# A nanobody against a SUKH-3 domain protein

The starting design was a 126-residue nanobody (VHH) that lay against a SUKH-3 domain containing protein from Actinomycetes, making much of its contact through the framework. All structures and binding effects described here were predicted by a model, and none is an experimental result.

Target sequence: MASRFGRLPDGWTLARVAQVAMAEDAALMPLHTPVLLDGTPVQPSLIIQVGGLCVVREDGYLVGGMDDSGVISCWASYGDDLADVLRGL

Starting nanobody: EVQLVESGGGLVQAGGSLRLFCAASGFTVSDYNIAWLRQAPGKRREWVADIKPDGRIFYADSVKDRFTISRDNAKNTVSLQMNSLKPEDTAIYFCARADYPYGAGGGIPGGPYAYWGQGTQVTVSS

This is the structural model for those sequences.
């Protein structure tokens, strides 16, 4: 049975994600959420909604935005370290 | 009209240095999140560094301690000093501005960087 949600790295919580990103809150998104990188579908292992943006793990972390239809469009890779990605938002 | 123009790219030997410039017009650079991104042929576009309106600076791990982003408000430019260059730094480098002036990036299709320059080629030979 496949997991509906990804898992945060060891030592991380949604509260810490929000704190590092300087956002009010953070949430996990279901892994079946459509995610595109430059229009091409990707298969995420983790999707975090934070600060009005989405941080997506696939091979490293991608950053994107969610549209009104629930599709996440990513524009760039932001490296392998979640803390650095969140500080760069 | 909002414009971003990159310059300073070129061909350099491994271990060398280059300084890139991003000249902005139509807006004040200190009001926005300004980023450098790069893309090598056949690779995903990669975030390199950014500078926030409040002056906070962040770097990708791959360039940390080798690259320095800075902002000159009098000239309305952002620059990227690149030291200890490696062949894997070879890419087109883009300067980009967020489409929001401060603090918010969410909900915008295609990402927060609505304004991009044409890019400047950096080639690092071994």
């Amino acid at each position: 049975m496949a997991s509906r949600f990804g898992r945060l790295p060891d030592g991380w919580t949604l509260a810490r994600v929000a704190q590092v990103a300087m956002a009010e809150d953070a949430a996990l998104m279901p892994l079946h959420t459509p995610v595109l990188l430059d229009g091409t579908p990707v298969q995420p292992s983790l999707i975090i909604q934070v600060g009005g943006l989405c941080v997506v793990r696939e091979d490293g972390y991608l950053v994107g935005g969610m549209d009104d239809s629930g599709v996440i469009s990513c524009w760039a890779s932001y490296g392998d370290d979640l803390a650095d990605v969140l500080r760069g938002l | 009209e909002v414009q971003l123009v990159e310059s300073g790219g070129g061909l350099v030997q491994a271990g060398g240095s280059l300084r890139l410039f991003c000249a902005a017009s139509g807006f004040t650079v200190s009001d926005y999140n300004i980023a450098w991104l790069r893309q090598a042929p056949g690779k995903r576009r990669e975030w390199v560094a950014d500078i926030k309106p409040d002056g906070r600076i962040f770097y990708a791990d791959s360039v940390k301690d080798r690259f320095t982003i800075s902002r000159d408000n009098a000239k309305n430019t952002v620059s990227l000093q690149m030291n200890s260059l490696k062949p894997e730094d070879t890419a087109i480098y883009f300067c980009a501005r967020a489409d929001y002036p401060y603090g918010a990036g969410g909900g915008i299709p295609g990402g927060p960087y609505a304004y991009w320059g044409q890019g400047t080629q950096v080639t690092v030979s071994s």

Numbering runs sequentially along each chain and follows no antibody scheme. The binder's framework residues Arg45 and Trp47 formed backbone hydrogen bonds with Ser77, on a target strand. Arg45 also bonded to the backbone of target Trp75, while Trp47 rested against target Tyr78. Binder Arg44, Arg45 and Lys64 made salt bridges to target Glu58, Asp38 and Asp84, respectively. CDR2 met the target's C-terminal end, and CDR3 reached its Trp75.

Each design was compared with its parent, the best design up to that point.

## CDR2 and the glycines of CDR3

The first design swapped aspartate 50 to tryptophan and arginine 56 to glutamate in CDR2, and glycine 110 to alanine in CDR3. The old residues grazed target Gly88, Met22 and Trp75, respectively. Predicted affinity fell. No reliable pose emerged, so the responsible swap could not be identified.

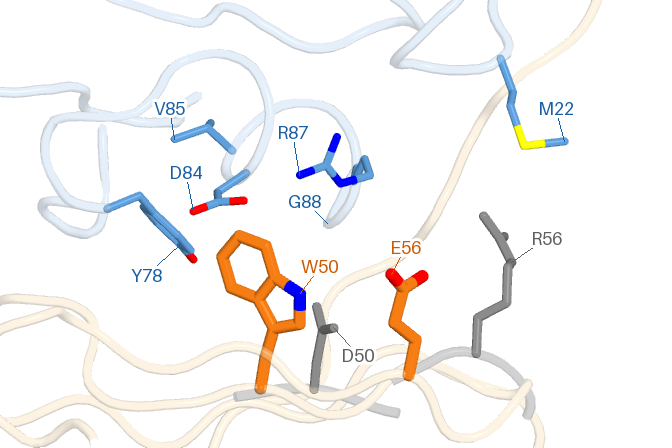
Aspartate 50 to tryptophan and arginine 56 to glutamate, with old side chains gray, new ones orange, and target residues including Met22 and Gly88 blue. Dashes in these pictures mark polar contacts in a single prediction; only those that persist from model to model count as bonds in the text.

Aspartate 50 to leucine was next paired with glycine 110 to asparagine, again at the light contacts with target Gly88 and Trp75. This design was predicted to bind far worse and could not be placed with confidence. Either position may have had little tolerance for its replacement.

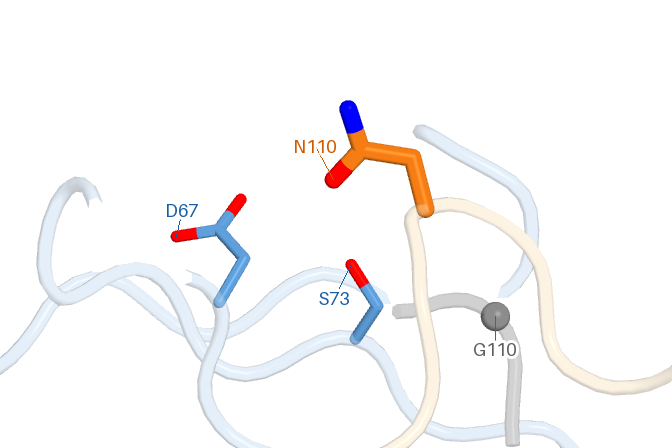
Glycine 110 to asparagine, with target Asp67 and Ser73.

In CDR3, glycines 105 and 107, neither in steady contact with the target, both became serine. Predicted binding was about the same, and the parent was kept. The pose shifted, with Ser107 brushing target Met66 and binder Tyr113 hydrogen bonding to target Tyr78, apparently for no net benefit.

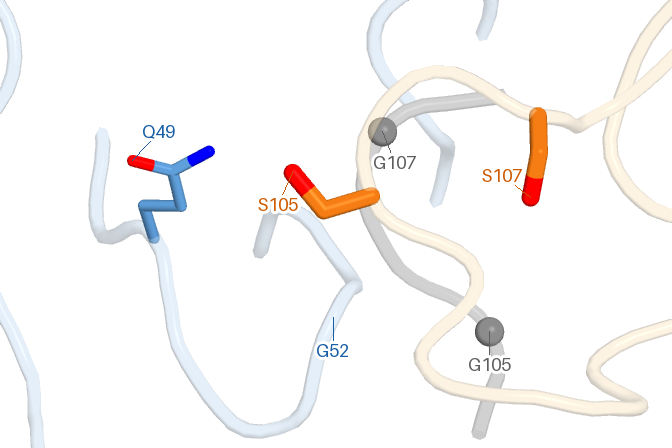
Glycines 105 and 107 to serine near target Gln49 and Gly52, with the parent overlaid on the new pose.

Another design changed lysine 52 to tyrosine and arginine 56 to leucine. Lys52 had hydrogen bonded to the backbone of target Gly88 and Leu89, while Arg56 skimmed target Met22. The modelled interaction became much weaker, with no dependable pose. Lysine's ammonium group suits the backbone oxygens at a chain's end, so its loss was a plausible cause, though not an isolated one.

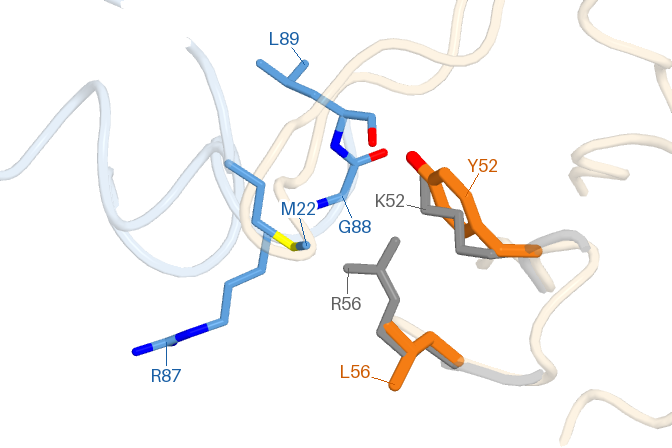
Lysine 52 to tyrosine and arginine 56 to leucine, overlaid on the parent's pose near target Met22, Gly88 and Leu89.

## Target Trp75 and the C-terminus

Two CDR3 swaps came together: proline 109 to valine and proline 112 to phenylalanine. Pro109 had no lasting contact, and Pro112 lay against target Trp75. Predicted affinity rose, and this design became the parent. In a shifted pose, Phe112 packed against target Gly65 as well as Trp75, and Val109 grazed target Gly51. The larger ring may have covered more nonpolar surface, although removing prolines could also have let the loop settle differently.

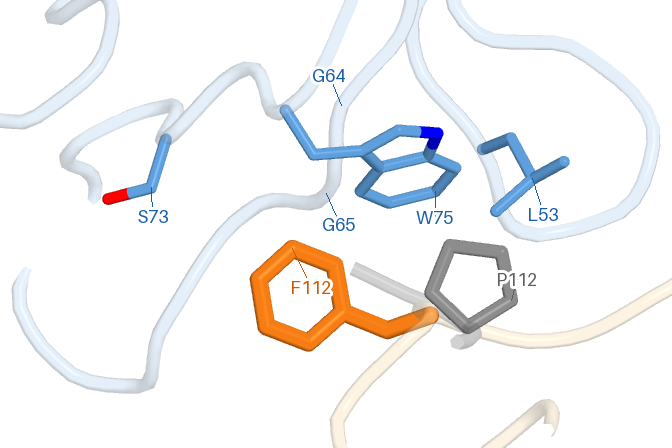
Proline 112 to phenylalanine, with target Leu53, Gly65 and Trp75.

Lysine 52 to aspartate was tried alone. In this parent, the lysine bonded to the backbone of target Leu89. The result was expected to be a far weaker binder, and its pose was uncertain. A carboxylate cannot donate that hydrogen bond and was probably repelled by the oxygens at the target's terminus.

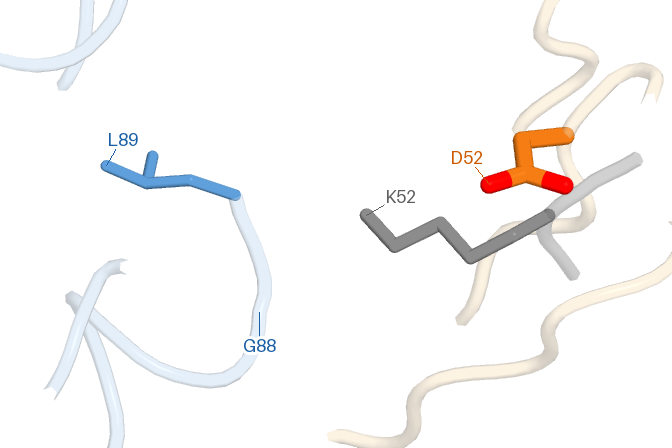
Lysine 52 to aspartate, with target Gly88 and Leu89.

## The middle of CDR3 and neighbouring CDR2

Glycine 106 to tyrosine put a ring where CDR3 had lightly touched target Glu24. The modelled interaction weakened. Tyr106 only skimmed target Met22, so it may have cost the loop glycine's flexibility while adding little packing.

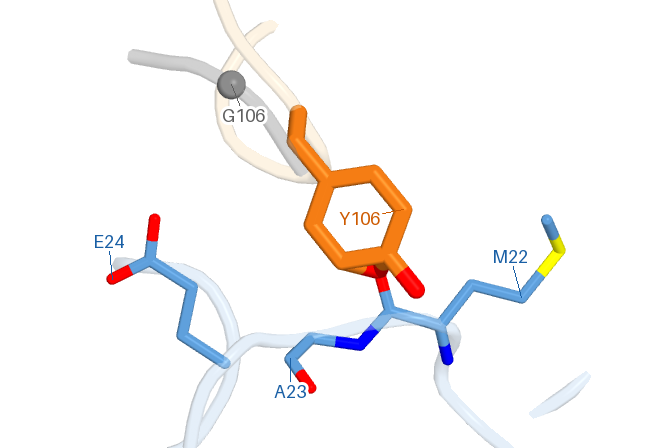
Glycine 106 to tyrosine, with target Met22, Ala23 and Glu24.

Tyrosine 100 to phenylalanine was combined with isoleucine 108 to proline. Tyr100 had no stable contact, whereas Ile108 sat against target Gly51. The pair was predicted to bind worse. The pose moved and Phe100 reached target Leu53, but Pro108 held no contact and binder Phe112 left target Gly65. Those losses may have outweighed the gain.

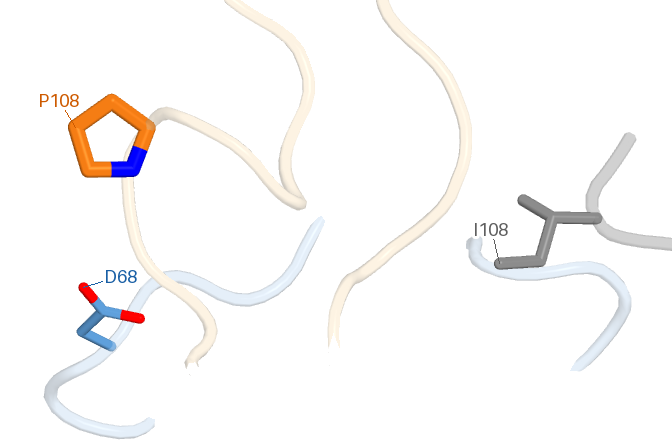
Isoleucine 108 to proline near target Asp68, with the parent overlaid on the new pose.

The next design changed isoleucine 108, valine 109 and phenylalanine 112 all to proline. The first two had touched target Gly51, and the third Gly65 and Trp75. Predicted affinity dropped. Of the three prolines, only Pro112 held a contact in the altered pose, on target Trp75, and binder Trp116 came off that same residue. Reduced packing was a likely reason.

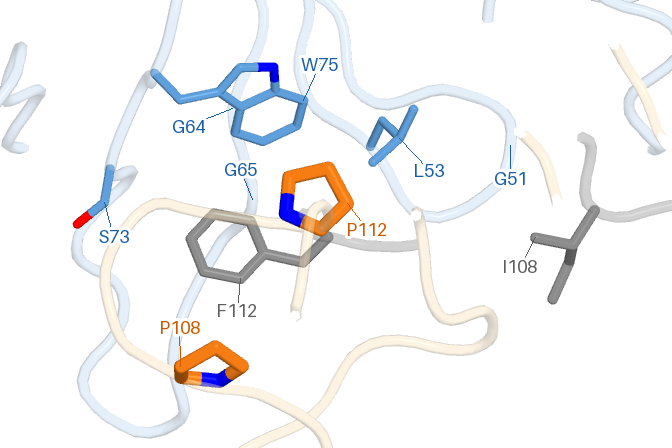
Phenylalanine 112 and isoleucine 108 to proline, with target Gly51, Gly65 and Trp75.

Glycine 106 to methionine, glycine 110 to glutamate and phenylalanine 112 to asparagine followed. Gly106 had grazed target Glu24, Gly110 had brushed target Gly51 and Leu53, and Phe112 had covered target Gly65 and Trp75. A weaker binder was predicted. The pose changed and Met106 packed against target Asp25 and Gln49, but Asn112 lost contact and Glu110 approached target Asp68. Repulsion between those two acids may have contributed.

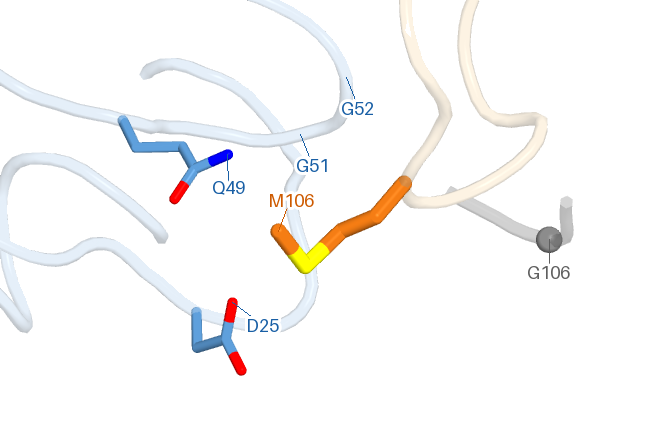
Glycine 106 to methionine near target Asp25 and Gln49, with the parent overlaid on the new pose.

Glycine 111, in light contact with target Leu53 and Trp75, was swapped to methionine. The modelled interaction got weaker. The binder shifted and Met111 merely grazed Trp75, suggesting that the long side chain found no pocket.

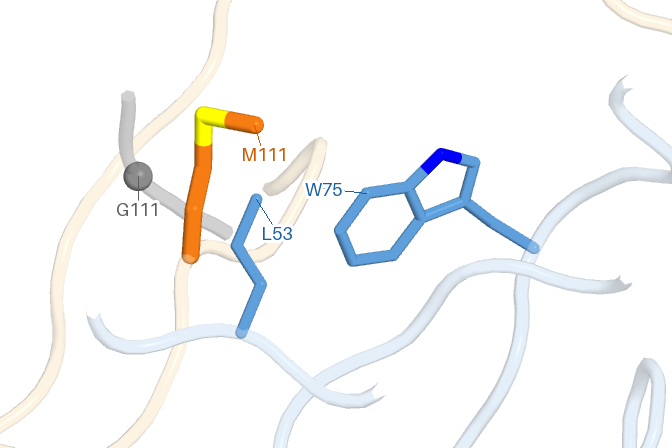
Glycine 111 to methionine, with target Leu53 and Trp75.

Glycine 106 to leucine and phenylalanine 112 to methionine altered the slight contact with target Glu24 and the packing on target Gly65 and Trp75. Predicted affinity fell. In the new pose, Leu106 brushed target Gly51 and Gly52, and Met112 kept only Trp75. Binder Trp47 and Trp116 lost their packing on target Gly88 and Trp75, so the cost may have extended into the framework.

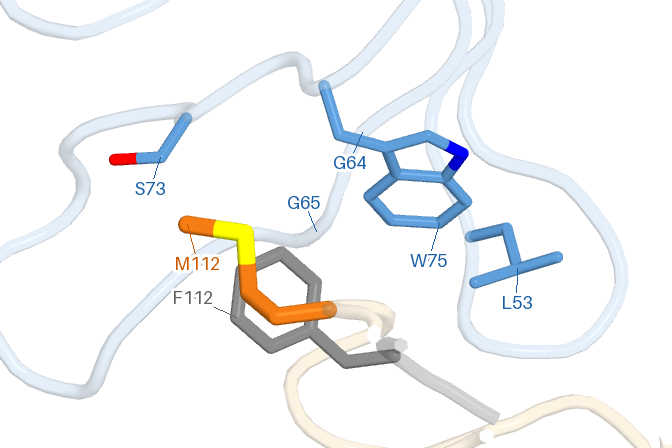
Phenylalanine 112 to methionine, with target Leu53, Gly65 and Trp75.

One design spanned both loops: aspartate 50 to glutamine, lysine 52 to leucine and glycine 107 to tyrosine. Asp50 had skimmed target Gly88, Lys52 had bonded to target Leu89, and Gly107 had grazed target Met22 and Ala23. It was predicted to bind much worse. No trustworthy pose was found, as with the other replacements of Lys52, which again pointed to its lost hydrogen bond.

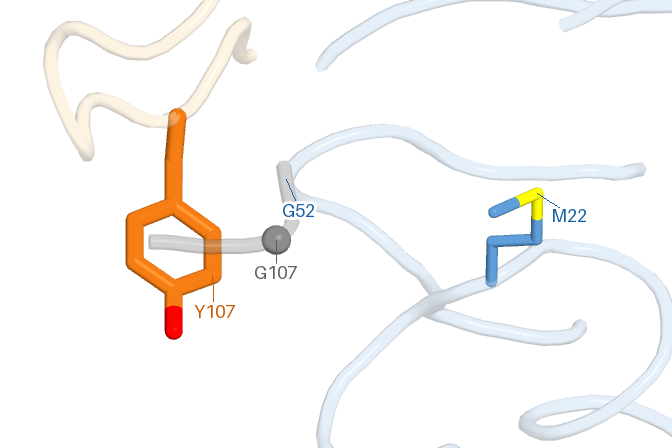
Glycine 107 to tyrosine, overlaid on the parent's pose near target Met22 and Gly52.

## Around target Leu53, Trp75 and Leu89

Alanine 98 to leucine, tyrosine 102 to leucine and isoleucine 108 to proline were made together in CDR3. Only Ile108 had a steady contact, with target Gly51. The modelled interaction grew stronger, and all three swaps passed into the new parent. Leu98 packed against target Trp75 and binder Tyr100 settled on target Leu53 and Leu89, while Leu102 and Pro108 held no contact. Binder Lys52 gained a bond to target Gly88, although Trp47 left that residue and binder Tyr113 left Trp75. The new hydrophobic packing plausibly helped, but no single swap could be credited.

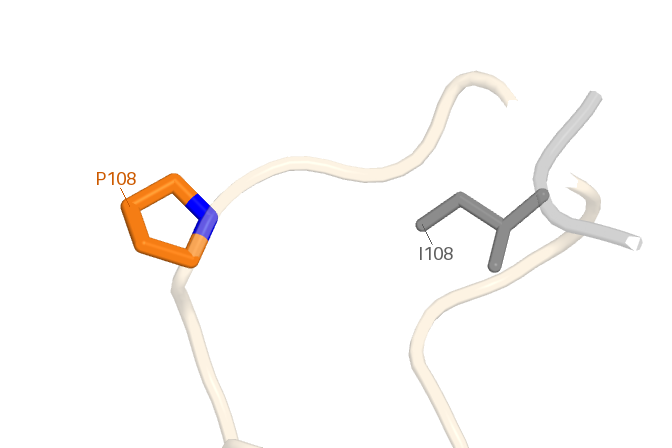
Isoleucine 108 to proline, with the parent overlaid on the new pose and no target residue close enough to draw.

Phenylalanine 112, now against target Leu53, Gly65 and Trp75, was swapped to asparagine alone. Predicted affinity was essentially unchanged, and the parent stayed. Asn112 made no steady contact, but a shift brought binder Trp47, Pro101 and Tyr113 onto target Gly88, Leu53 and Gly65, respectively, perhaps compensating.

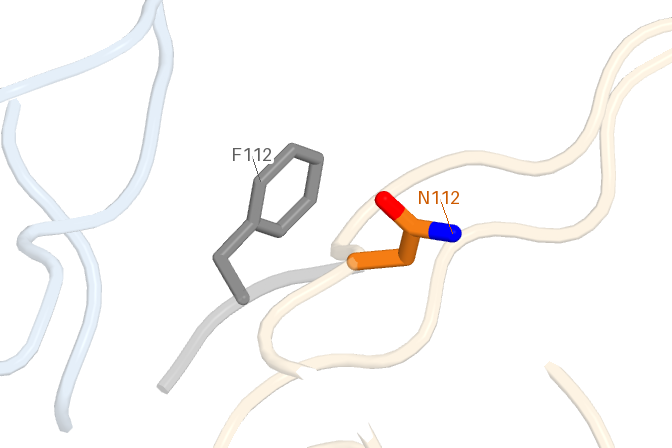
Phenylalanine 112 to asparagine, with the parent overlaid on the new pose and no target residue within drawing range.

Phenylalanine 112 to leucine replaced the same ring on target Leu53, Gly65 and Trp75. This design was expected to be a stronger binder and became the parent. Leu112 had no stable contact, while binder Ala114 gained packing on Trp75. The smaller side chain may have let the loop seat better, though the contacts did not fully explain the gain.

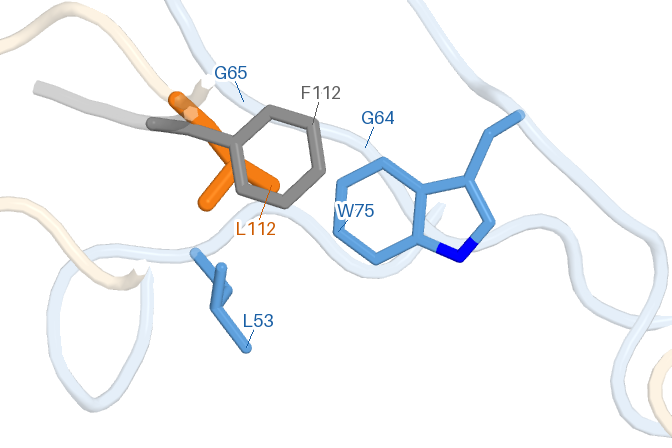
Phenylalanine 112 to leucine, with target Leu53, Gly65 and Trp75.

Phenylalanine 58 to asparagine in CDR2 was joined by tyrosine 100 to leucine and glycine 110 to tryptophan. Phe58 had rested on target Arg87 and Gly88, Tyr100 had lain on target Leu53 and Leu89, and Gly110 had no regular partner. The design was predicted to bind worse. Asn58 kept Gly88 and bonded to the Arg87 backbone, Leu100 kept only Leu53, and Trp110 just reached target Met66 and Asp67. Lost aromatic packing near the target's C-terminus was a possible cause.

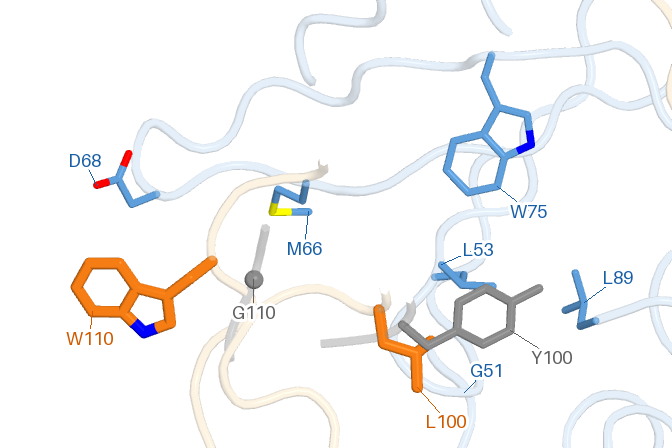
Glycine 110 to tryptophan and tyrosine 100 to leucine, with target Leu53, Met66 and Leu89.

## The whole interface

The best design carried alanine 98 to leucine, tyrosine 102 to leucine, isoleucine 108 to proline, proline 109 to valine and proline 112 to leucine, all in CDR3. It was predicted to bind far better than the start, with a confidently modelled interface.

Final nanobody: EVQLVESGGGLVQAGGSLRLFCAASGFTVSDYNIAWLRQAPGKRREWVADIKPDGRIFYADSVKDRFTISRDNAKNTVSLQMNSLKPEDTAIYFCARLDYPLGAGGGPVGGLYAYWGQGTQVTVSS

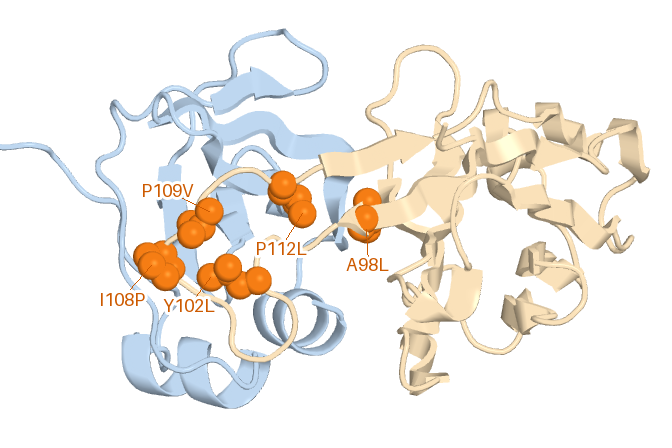
The final complex, with the target pale blue, the binder pale orange and side chains that differ from the start as orange spheres.

The favored designs kept binder Arg44 and Arg45 against target Glu58 and Asp38, and Arg45 and Trp47 along the Ser77 strand, although these positions were never varied. At the target's C-terminus, the predictions favored a positively charged hydrogen bond donor, Lys52, and less certainly the aromatic Phe58 and Tyr100. Around target Trp75, they favored nonpolar packing from binder Leu98, Ala114 and Trp116, with leucine preferred to phenylalanine or asparagine at position 112 in that setting.

The predictions argued most strongly against replacing Lys52. They also disfavored bulky residues at binder glycines 106 and 111. Swaps at Asp50, Arg56 and Gly110 appeared only in combinations predicted to bind worse, which made them weaker grounds for caution.